# Fitting a nanobody to a hydrophobic patch edged with acids

A surface that mixes hydrocarbon with negative charge makes conflicting demands on a binder. Its nonpolar side chains are best covered and kept from water, but its carboxylates are costly to bury unless they receive hydrogen bonds or a positive partner. The target here, a STAS/SEC14 domain-containing protein from Sphingomonadales, posed this problem with leucine-rich strands lying between an acidic loop and a glutamate-bearing helix.

Target sequence: MKGLQGTMTAKFDINHYPDDGLLLITMSGFFEIADIEAFAVARDAAHTELKCGPNQHLTLVDITQMSIQKQDAVAEFQRILSNPKTASKRIAFVVPRSLARGQIQRAAQGRNAEYFETIAEAEEWLISGVRK

Starting nanobody (VHH) sequence: QVQLVESGGGLVRTGGSLRLSCAASGSSARLFIVKWYRQAPGLQREWIATIPTVGPPRYASSVEGRFTGSRENEETVYLYLNNLEPEDTAVYYCEVFFLSLKASYWGQGTQVTVSS

Predicted complex (target, then binder):
């Protein structure tokens, strides 16, 4: 009964800030394909509310609480992230010192994306565009 | 804990200039989006400028052309006040959204007084 609790339920939260050109995304748990489809719909709606073209907003994605995902889920995230019409100017992923970093690096291949252990480091890069 | 400090206010004659500063101190928080407001005695707080991370600064029509915002670095933003008039007399505040906290904070304000 209790052997798999803690990371099983997929959850996401998307906050958009049109005046600031910013998306804040937090994701946790283990995503099935239906969860990823729901996320994609919500992310596209939030992007529409920003009223910007491609490469005209910043995104922070906090995935410190995401579980290791199945390969078909990683492939589906890759498909979503490859859409050039909704691409961020910079996208910062906050990933703990876990093995999940490789999954997100594969999913975000080809994007202007960087990977950080803390939100503070991610924030600095989103502002400056210069990796320290 | 993050603290915001406005500075650079003071007494200046009509037509004068000041440079206000909004700076974060304490932890290593960065000024993600900086908004400036002012509050004259007896009036509501008025938005006057936004200095975003992406895109150009924006200004209220009452100050456009006279006030200029610029980001010095991730920890400091300036607001240059030029051609000051007595009507610009107010306490000036920065409000900063801190991405790491997912929240906005206000400084304590800096007084600007413009004499004739």
């Amino acid at each position: 009964m209790k052997g798999l609790q803690g990371t099983m339920t997929a959850k996401f939260d998307i906050n958009h800030y049109p005046d600031d050109g910013l998306l804040l995304i937090t994701m946790s748990g283990f995503f099935e394909i239906a969860d990823i489809e729901a996320f994609a719909v919500a992310r596209d709606a939030a992007h529409t509310e920003l009223k910007c073209g491609p490469n005209q907003h910043l995104t922070l994605v906090d995935i410190t609480q995401m579980s290791i995902q199945k390969q078909d889920a990683v492939a589906e995230f890759q498909r979503i992230l490859s859409n050039p019409k909704t691409a961020s100017k910079r996208i910062a992923f906050v990933v703990p010192r876990s093995l999940a970093r490789g999954q997100i690096q594969r999913a975000a291949q080809g994007r202007n994306a960087e990977y950080f252990e803390t939100i503070a480091e991610a924030e600095e890069w989103l502002i400056s565009g210069v990796r320290k | 804990q993050v603290q915001l400090v406005e500075s650079g206010g003071g007494l200046v004659r009509t037509g004068g200039s000041l440079r206000l500063s909004c700076a974060a101190s304490g932890s290593s928080a960065r000024l993600f989006i900086v908004k400036w407001y002012r509050q004259a005695p007896g009036l509501q707080r008025e938005w006057i400028a936004t200095i975003p991370t992406v895109g150009p600064p924006r200004y209220a029509s009452s100050v456009e052309g006279r006030f200029t915002g610029s980001r010095e670095n991730e920890e400091t933003v300036y607001l240059y006040l030029n051609n000051l008039e007595p009507e610009d007399t107010a306490v000036y505040y920065c409000e900063v959204f801190f991405l790491s906290l997912k929240a906005s904070y206000w400084g304590q304000g800096t007084q600007v007084t413009v004499s004739s």

Every structure and binding outcome below was computed, and none was measured. Residues are numbered sequentially along each chain, not by an antibody scheme. Each mutant was made from the best design so far, called the parent, and compared with it.

## The helix and the acidic loop

The first mutation was S to K at position 100, in the binder's CDR3, where serine rested against A120 of the target's helix. Its predicted effect was to reduce binding relative to the parent. The mutant could not be placed reliably on the target. Lysine might seem suited to an acidic helix, but the immediate neighbor was a small nonpolar residue, probably a poor match for a long, charged side chain.

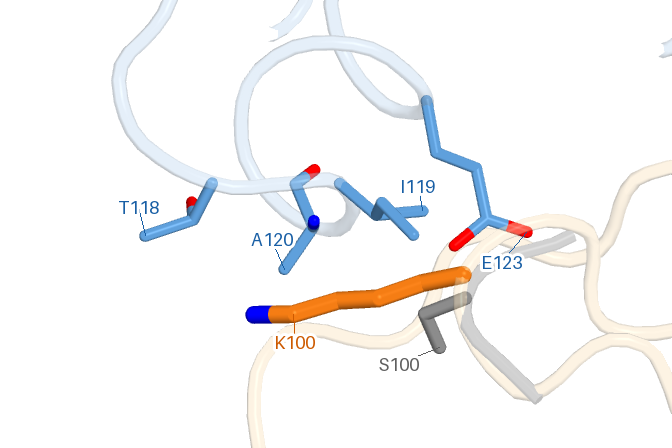
S to K at position 100, overlaid on the parent's pose near target I119, A120 and E123, with the old side chain gray, the new one orange and target residues blue. Dashes in these pictures mark polar contacts in a single prediction; the text counts only contacts that most of the models share.

In CDR1, R to I at position 30 replaced an arginine that lay against target E123 and E124 and formed a salt bridge with E124. This mutant was a weaker predicted hit than the parent, and its binding geometry was uncertain. Isoleucine cannot pair with a carboxylate, so the likely cost was the loss of a positive charge beside the glutamates.

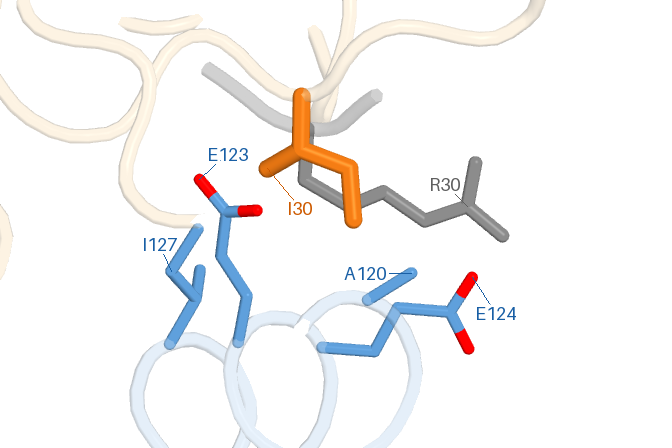
R to I at position 30, with target A120, E123, E124 and I127.

In CDR2, R to Y at position 58 changed a residue that hydrogen-bonded to the backbone of target D19. The modelled association was weaker than in the parent, with no dependable arrangement of the two proteins. Tyrosine can donate a hydrogen bond, but it lacks the charge and flexibility that probably suited arginine to the acidic loop.

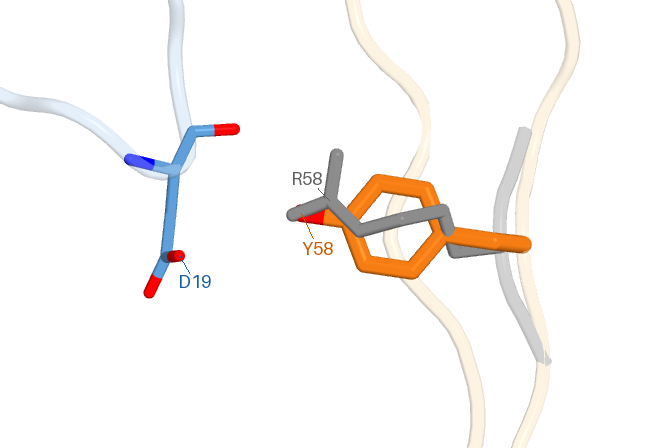
R to Y at position 58, overlaid on the parent's pose beside target D19.

The starting design was still the parent for S to T at position 100, another change to the serine touching target A120. By the predictions, this mutant may well bind far more tightly, and it became the new parent. Threonine reached target I119 as well as A120, its extra methyl group plausibly adding nonpolar contact without the length or charge of lysine.

The wider interface shifted too. Binder R30 gained a salt bridge with target E123, binder F32 met target D20, and binder I33 met target Y17, while binder F32, T53 and V54 all left target L58. The benefit may therefore have come partly from a reseating of the whole nanobody.

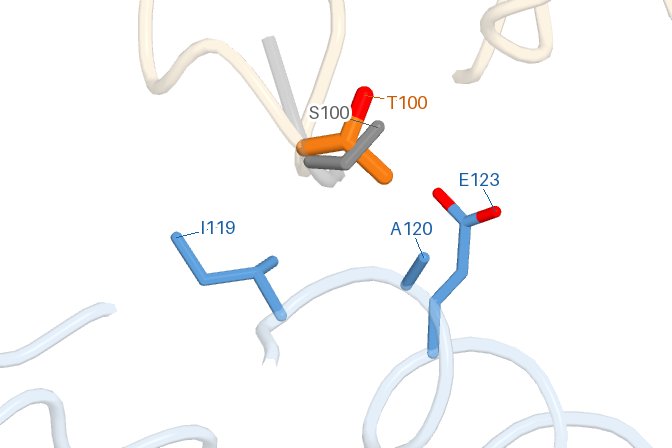
S to T at position 100, with target I119, A120 and E123.

## Around target Y17, D19 and D20

With T100 carried forward, T to K at position 50 altered a CDR2 threonine that sat against target D19. A great deal of predicted affinity was lost, and no trustworthy complex emerged. Binder K35 and R58 already paired with D19 in this parent, so another long cation may have crowded the site and repelled its neighbors.

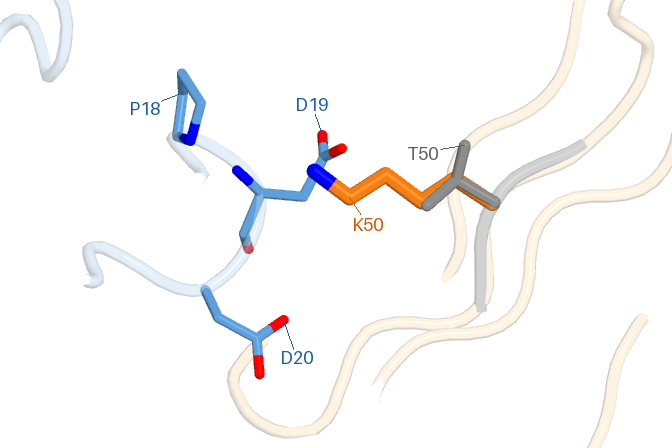
T to K at position 50, overlaid on the parent's pose near target P18, D19 and D20.

In CDR3, F to Y at position 97 added a hydroxyl to the ring that contacted target Y17. The computed effect was to reduce binding sharply, leaving the mutant's placement unresolved. A hydroxyl in a snug nonpolar contact needs both room and a hydrogen-bond partner, and it may have found neither.

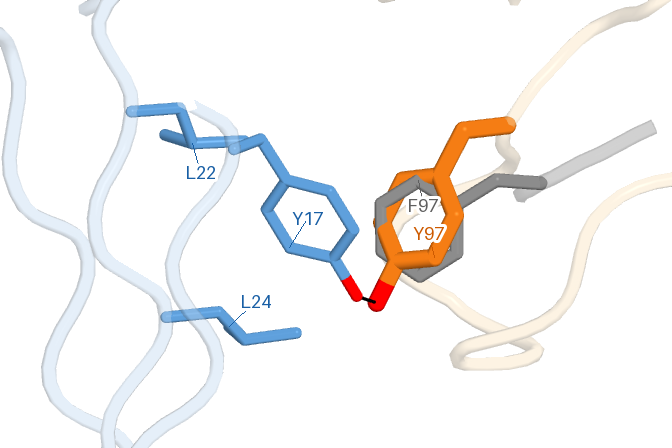
F to Y at position 97, with target Y17, L22 and L24.

The mutation P to G at position 52 removed a CDR2 proline that leaned on target D19. The result was a far weaker predicted hit than the parent, without a well-defined binding mode. Proline restrains the backbone and offers a small contact surface. Glycine does neither, which could have left CDR2 too loose to fit the target's loop.

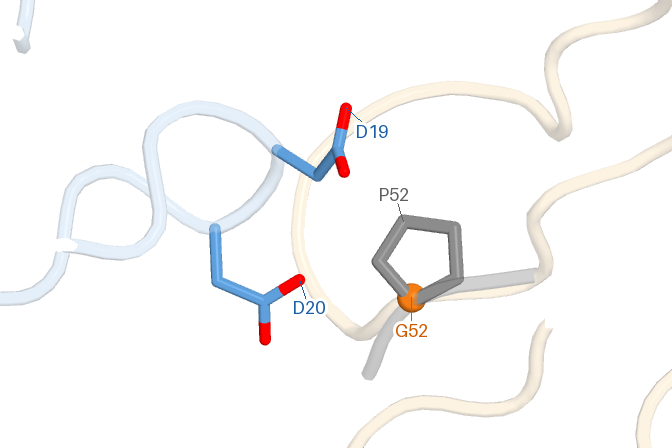
P to G at position 52, overlaid on the parent's pose beside target D19 and D20.

For R to L at position 58, the arginine being replaced now formed a salt bridge with target D19. The modelled association was much weaker than in the parent, and the mutant's position was uncertain. Leucine offers neither charge nor a side-chain hydrogen bond. Together with the earlier tyrosine, it suggested that this position needed a positive partner for the aspartate.

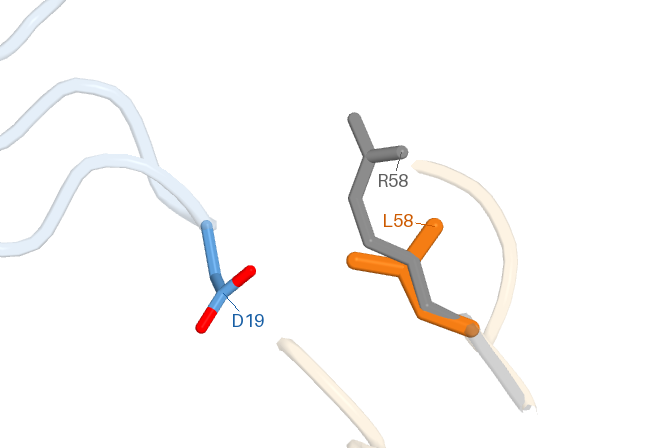
R to L at position 58, overlaid on the parent's pose beside target D19.

Further along CDR2, G to S at position 55 changed a glycine that only grazed target D19 and D20. This mutant was predicted to bind more tightly than the parent and took its place. S55 hydrogen-bonded to the backbone of D19 and engaged D20 through both its own backbone and its side chain. Elsewhere, binder I33 gained contact with target D19, and binder L99 with target L22. A small hydroxyl probably suited this spot because it could satisfy the loop's polar groups while taking up little room.

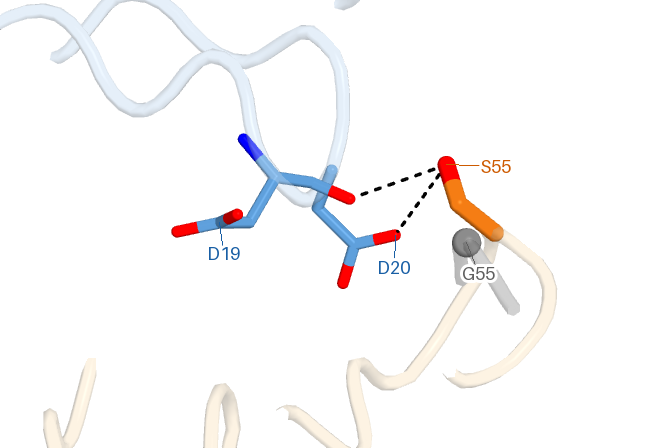
G to S at position 55, with target D19 and D20.

## The leucine patch and its borders

The parent now carried T100 and S55. In its CDR1, F to L at position 32 replaced a ring that touched target D20, L22, E123 and I127. Predicted affinity fell steeply, and the mutant had no reliable placement. Leucine is also hydrophobic, but it probably lacked the broad, flat surface needed to span the loop, strand and helix.

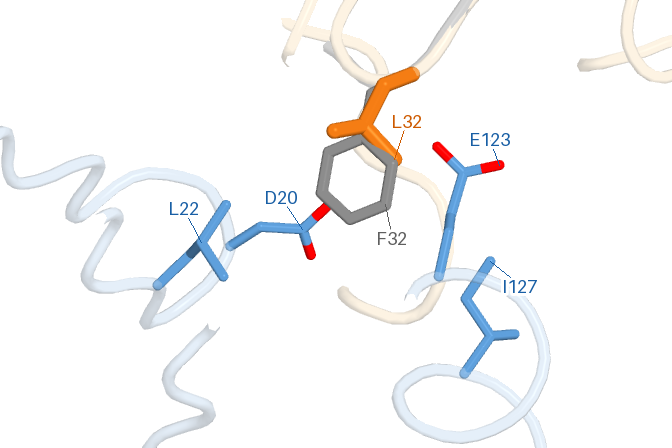
F to L at position 32, overlaid on the parent's pose among target D20, L22, E123 and I127.

The mutation F to S at position 32 exchanged the same ring, with the same neighbors, for a small polar side chain. Its predicted effect was to reduce binding greatly, again without a credible complex. Serine could in principle hydrogen-bond to the nearby acids, but it would likely leave target L22 and I127 poorly covered. Both substitutions pointed to a need for the ring's size and shape.

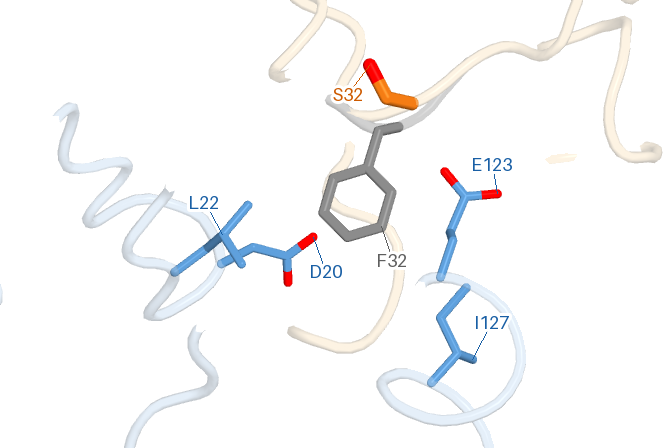
F to S at position 32, overlaid on the parent's pose among target D20, L22, E123 and I127.

In CDR3, F to T at position 97 shortened the residue that met target Y17. This mutant was a weaker predicted hit than the parent. T97 made no consistent contact with the target, and CDR1 rearranged. Binder R30 traded its salt bridge with target E123 for a backbone hydrogen bond, binder L31 settled against target E123 and I127, and binder F32 left target D20 and L22. Threonine was apparently too short to reach Y17, whereas tyrosine had kept the length but added a polar tip.

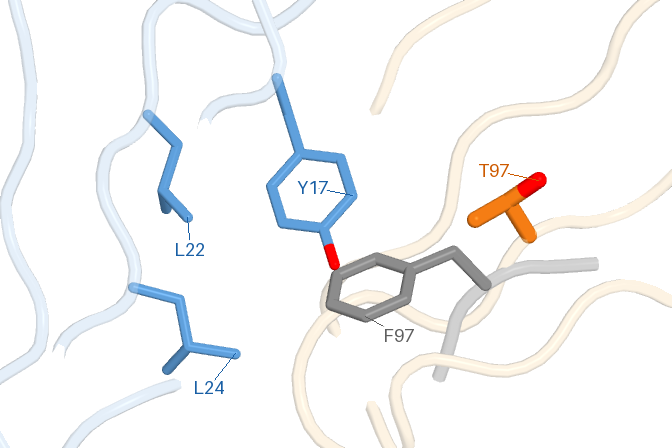
F to T at position 97, with target Y17, L22 and L24.

The mutation K to R at position 35 kept the charge of a lysine that formed a salt bridge with target D19. The modelled association was far weaker than in the parent, with no clear binding geometry. Charge alone could not explain this, though arginine's bulkier head may not have fitted among the residues surrounding D19.

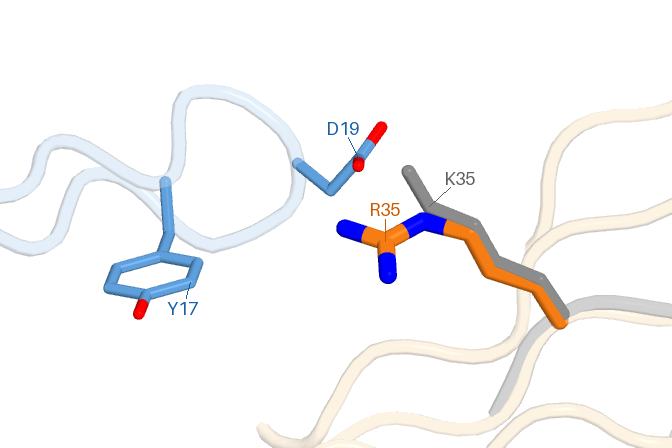
K to R at position 35, overlaid on the parent's pose near target Y17 and D19.

Nearby, I to E at position 33 replaced an isoleucine nestled against target Y17, D19 and D20. According to the predictions, this mutant may well bind much less tightly, and it could not be positioned with confidence. Glutamate gave up a compact nonpolar shape and would probably have been repelled by the aspartates.

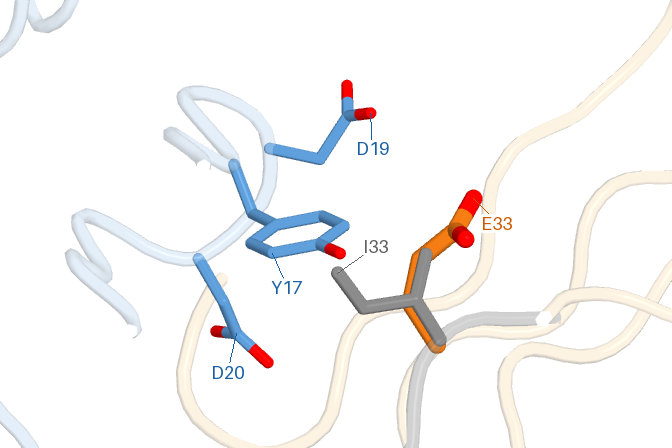
I to E at position 33, overlaid on the parent's pose near target Y17, D19 and D20.

In CDR3, L to F at position 99 enlarged a side chain seated against target L22, L24, L60 and E123. Much of the computed affinity was lost, and the complex was poorly defined. The hydrophobic recess presumably accommodated a branched leucine better than a longer, rigid ring.

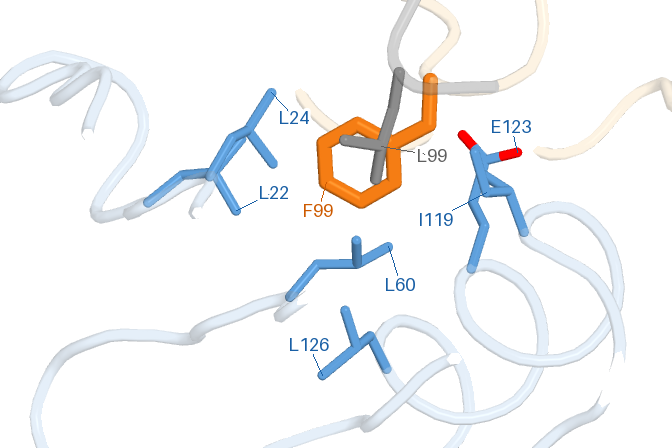
L to F at position 99, with target L22, L24, L60, I119, E123 and L126.

## Against the aspartate pair

The mutation I to M at position 33 kept a nonpolar residue where isoleucine met target Y17, D19 and D20. Its predicted effect was to reduce binding severely, with no settled placement on the target. Since methionine is uncharged, repulsion could not account for both results at this position. Methionine and glutamate are both longer and more flexible than isoleucine, so its compact, branched shape probably mattered.

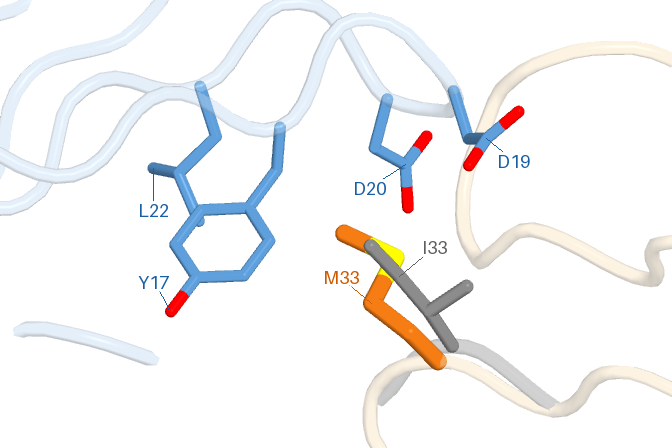
I to M at position 33, overlaid on the parent's pose near target Y17, D19, D20 and L22.

In CDR2, P to K at position 52 replaced the proline that now touched both target D19 and D20. The mutant was a weaker predicted hit than the parent. K52 kept those contacts and hydrogen-bonded to the backbone of D19, and binder V54 reached target I127. However, binder S55 lost its hydrogen bond to the D19 backbone and its own backbone bond to D20, while binder R30 lost its salt bridge with target E123. As with glycine, removing proline may have unsettled the loop, although lysine's contacts perhaps softened the loss.

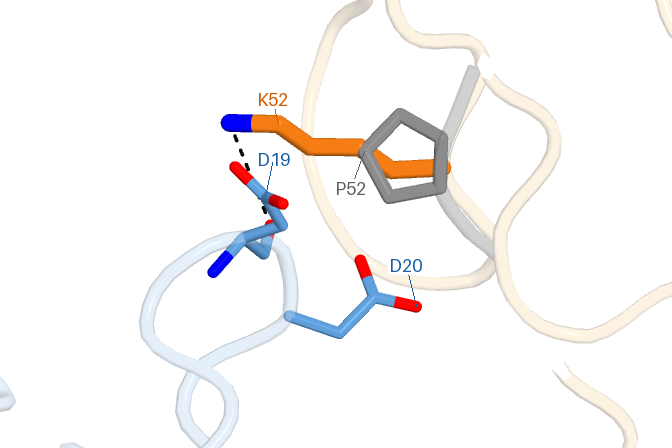
P to K at position 52, with target D19 and D20.

## What this target wants from a binder

The best design combined S to T at position 100 with G to S at position 55. It was predicted to bind far better than the starting nanobody, with moderate confidence in the modelled interface.

Final sequence: QVQLVESGGGLVRTGGSLRLSCAASGSSARLFIVKWYRQAPGLQREWIATIPTVSPPRYASSVEGRFTGSRENEETVYLYLNNLEPEDTAVYYCEVFFLTLKASYWGQGTQVTVSS

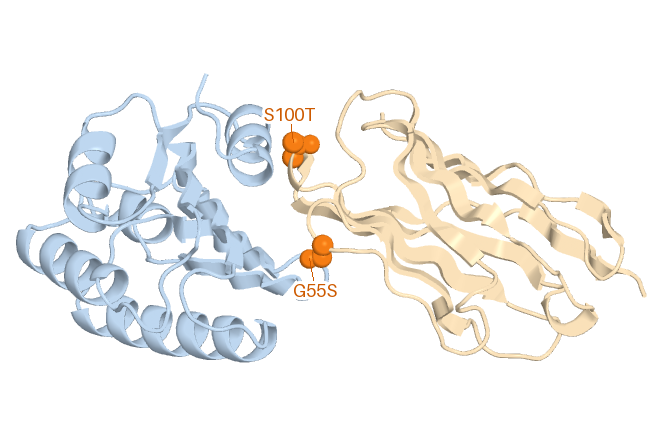
The whole final complex, with the target pale blue, the binder pale orange and the side chains that differ from the start as orange spheres.

At the target's D19 and D20 loop, the predictions favored a precise arrangement of binder side chains: K35 and R58 for salt bridges, S55 for hydrogen bonds, and compact I33, T50 and P52 for close fit. Over the hydrophobic surface, they favored phenylalanine at position 32 across target L22 and I127, phenylalanine at 97 against target Y17, and leucine at 99 among target L22, L24 and L60. Along the helix, they favored arginine at 30 beside target E123 and threonine at 100 against target I119 and A120.

Binder K102 also formed a salt bridge with target D62 and a hydrogen bond with target T26, while binder E74 remained near the like-charged target E124. Neither binder position was mutated, so their contributions were untested.

The predictions argued against removing the existing arginines, placing an acid beside the aspartates, or adding lysine at positions 50, 52 or 100 simply because the site is acidic. They also disfavored seemingly conservative swaps at positions 32, 33, 35, 97 and 99. The changes they rewarded were small additions, a methyl group beside the helix and a serine side chain beside the acidic loop.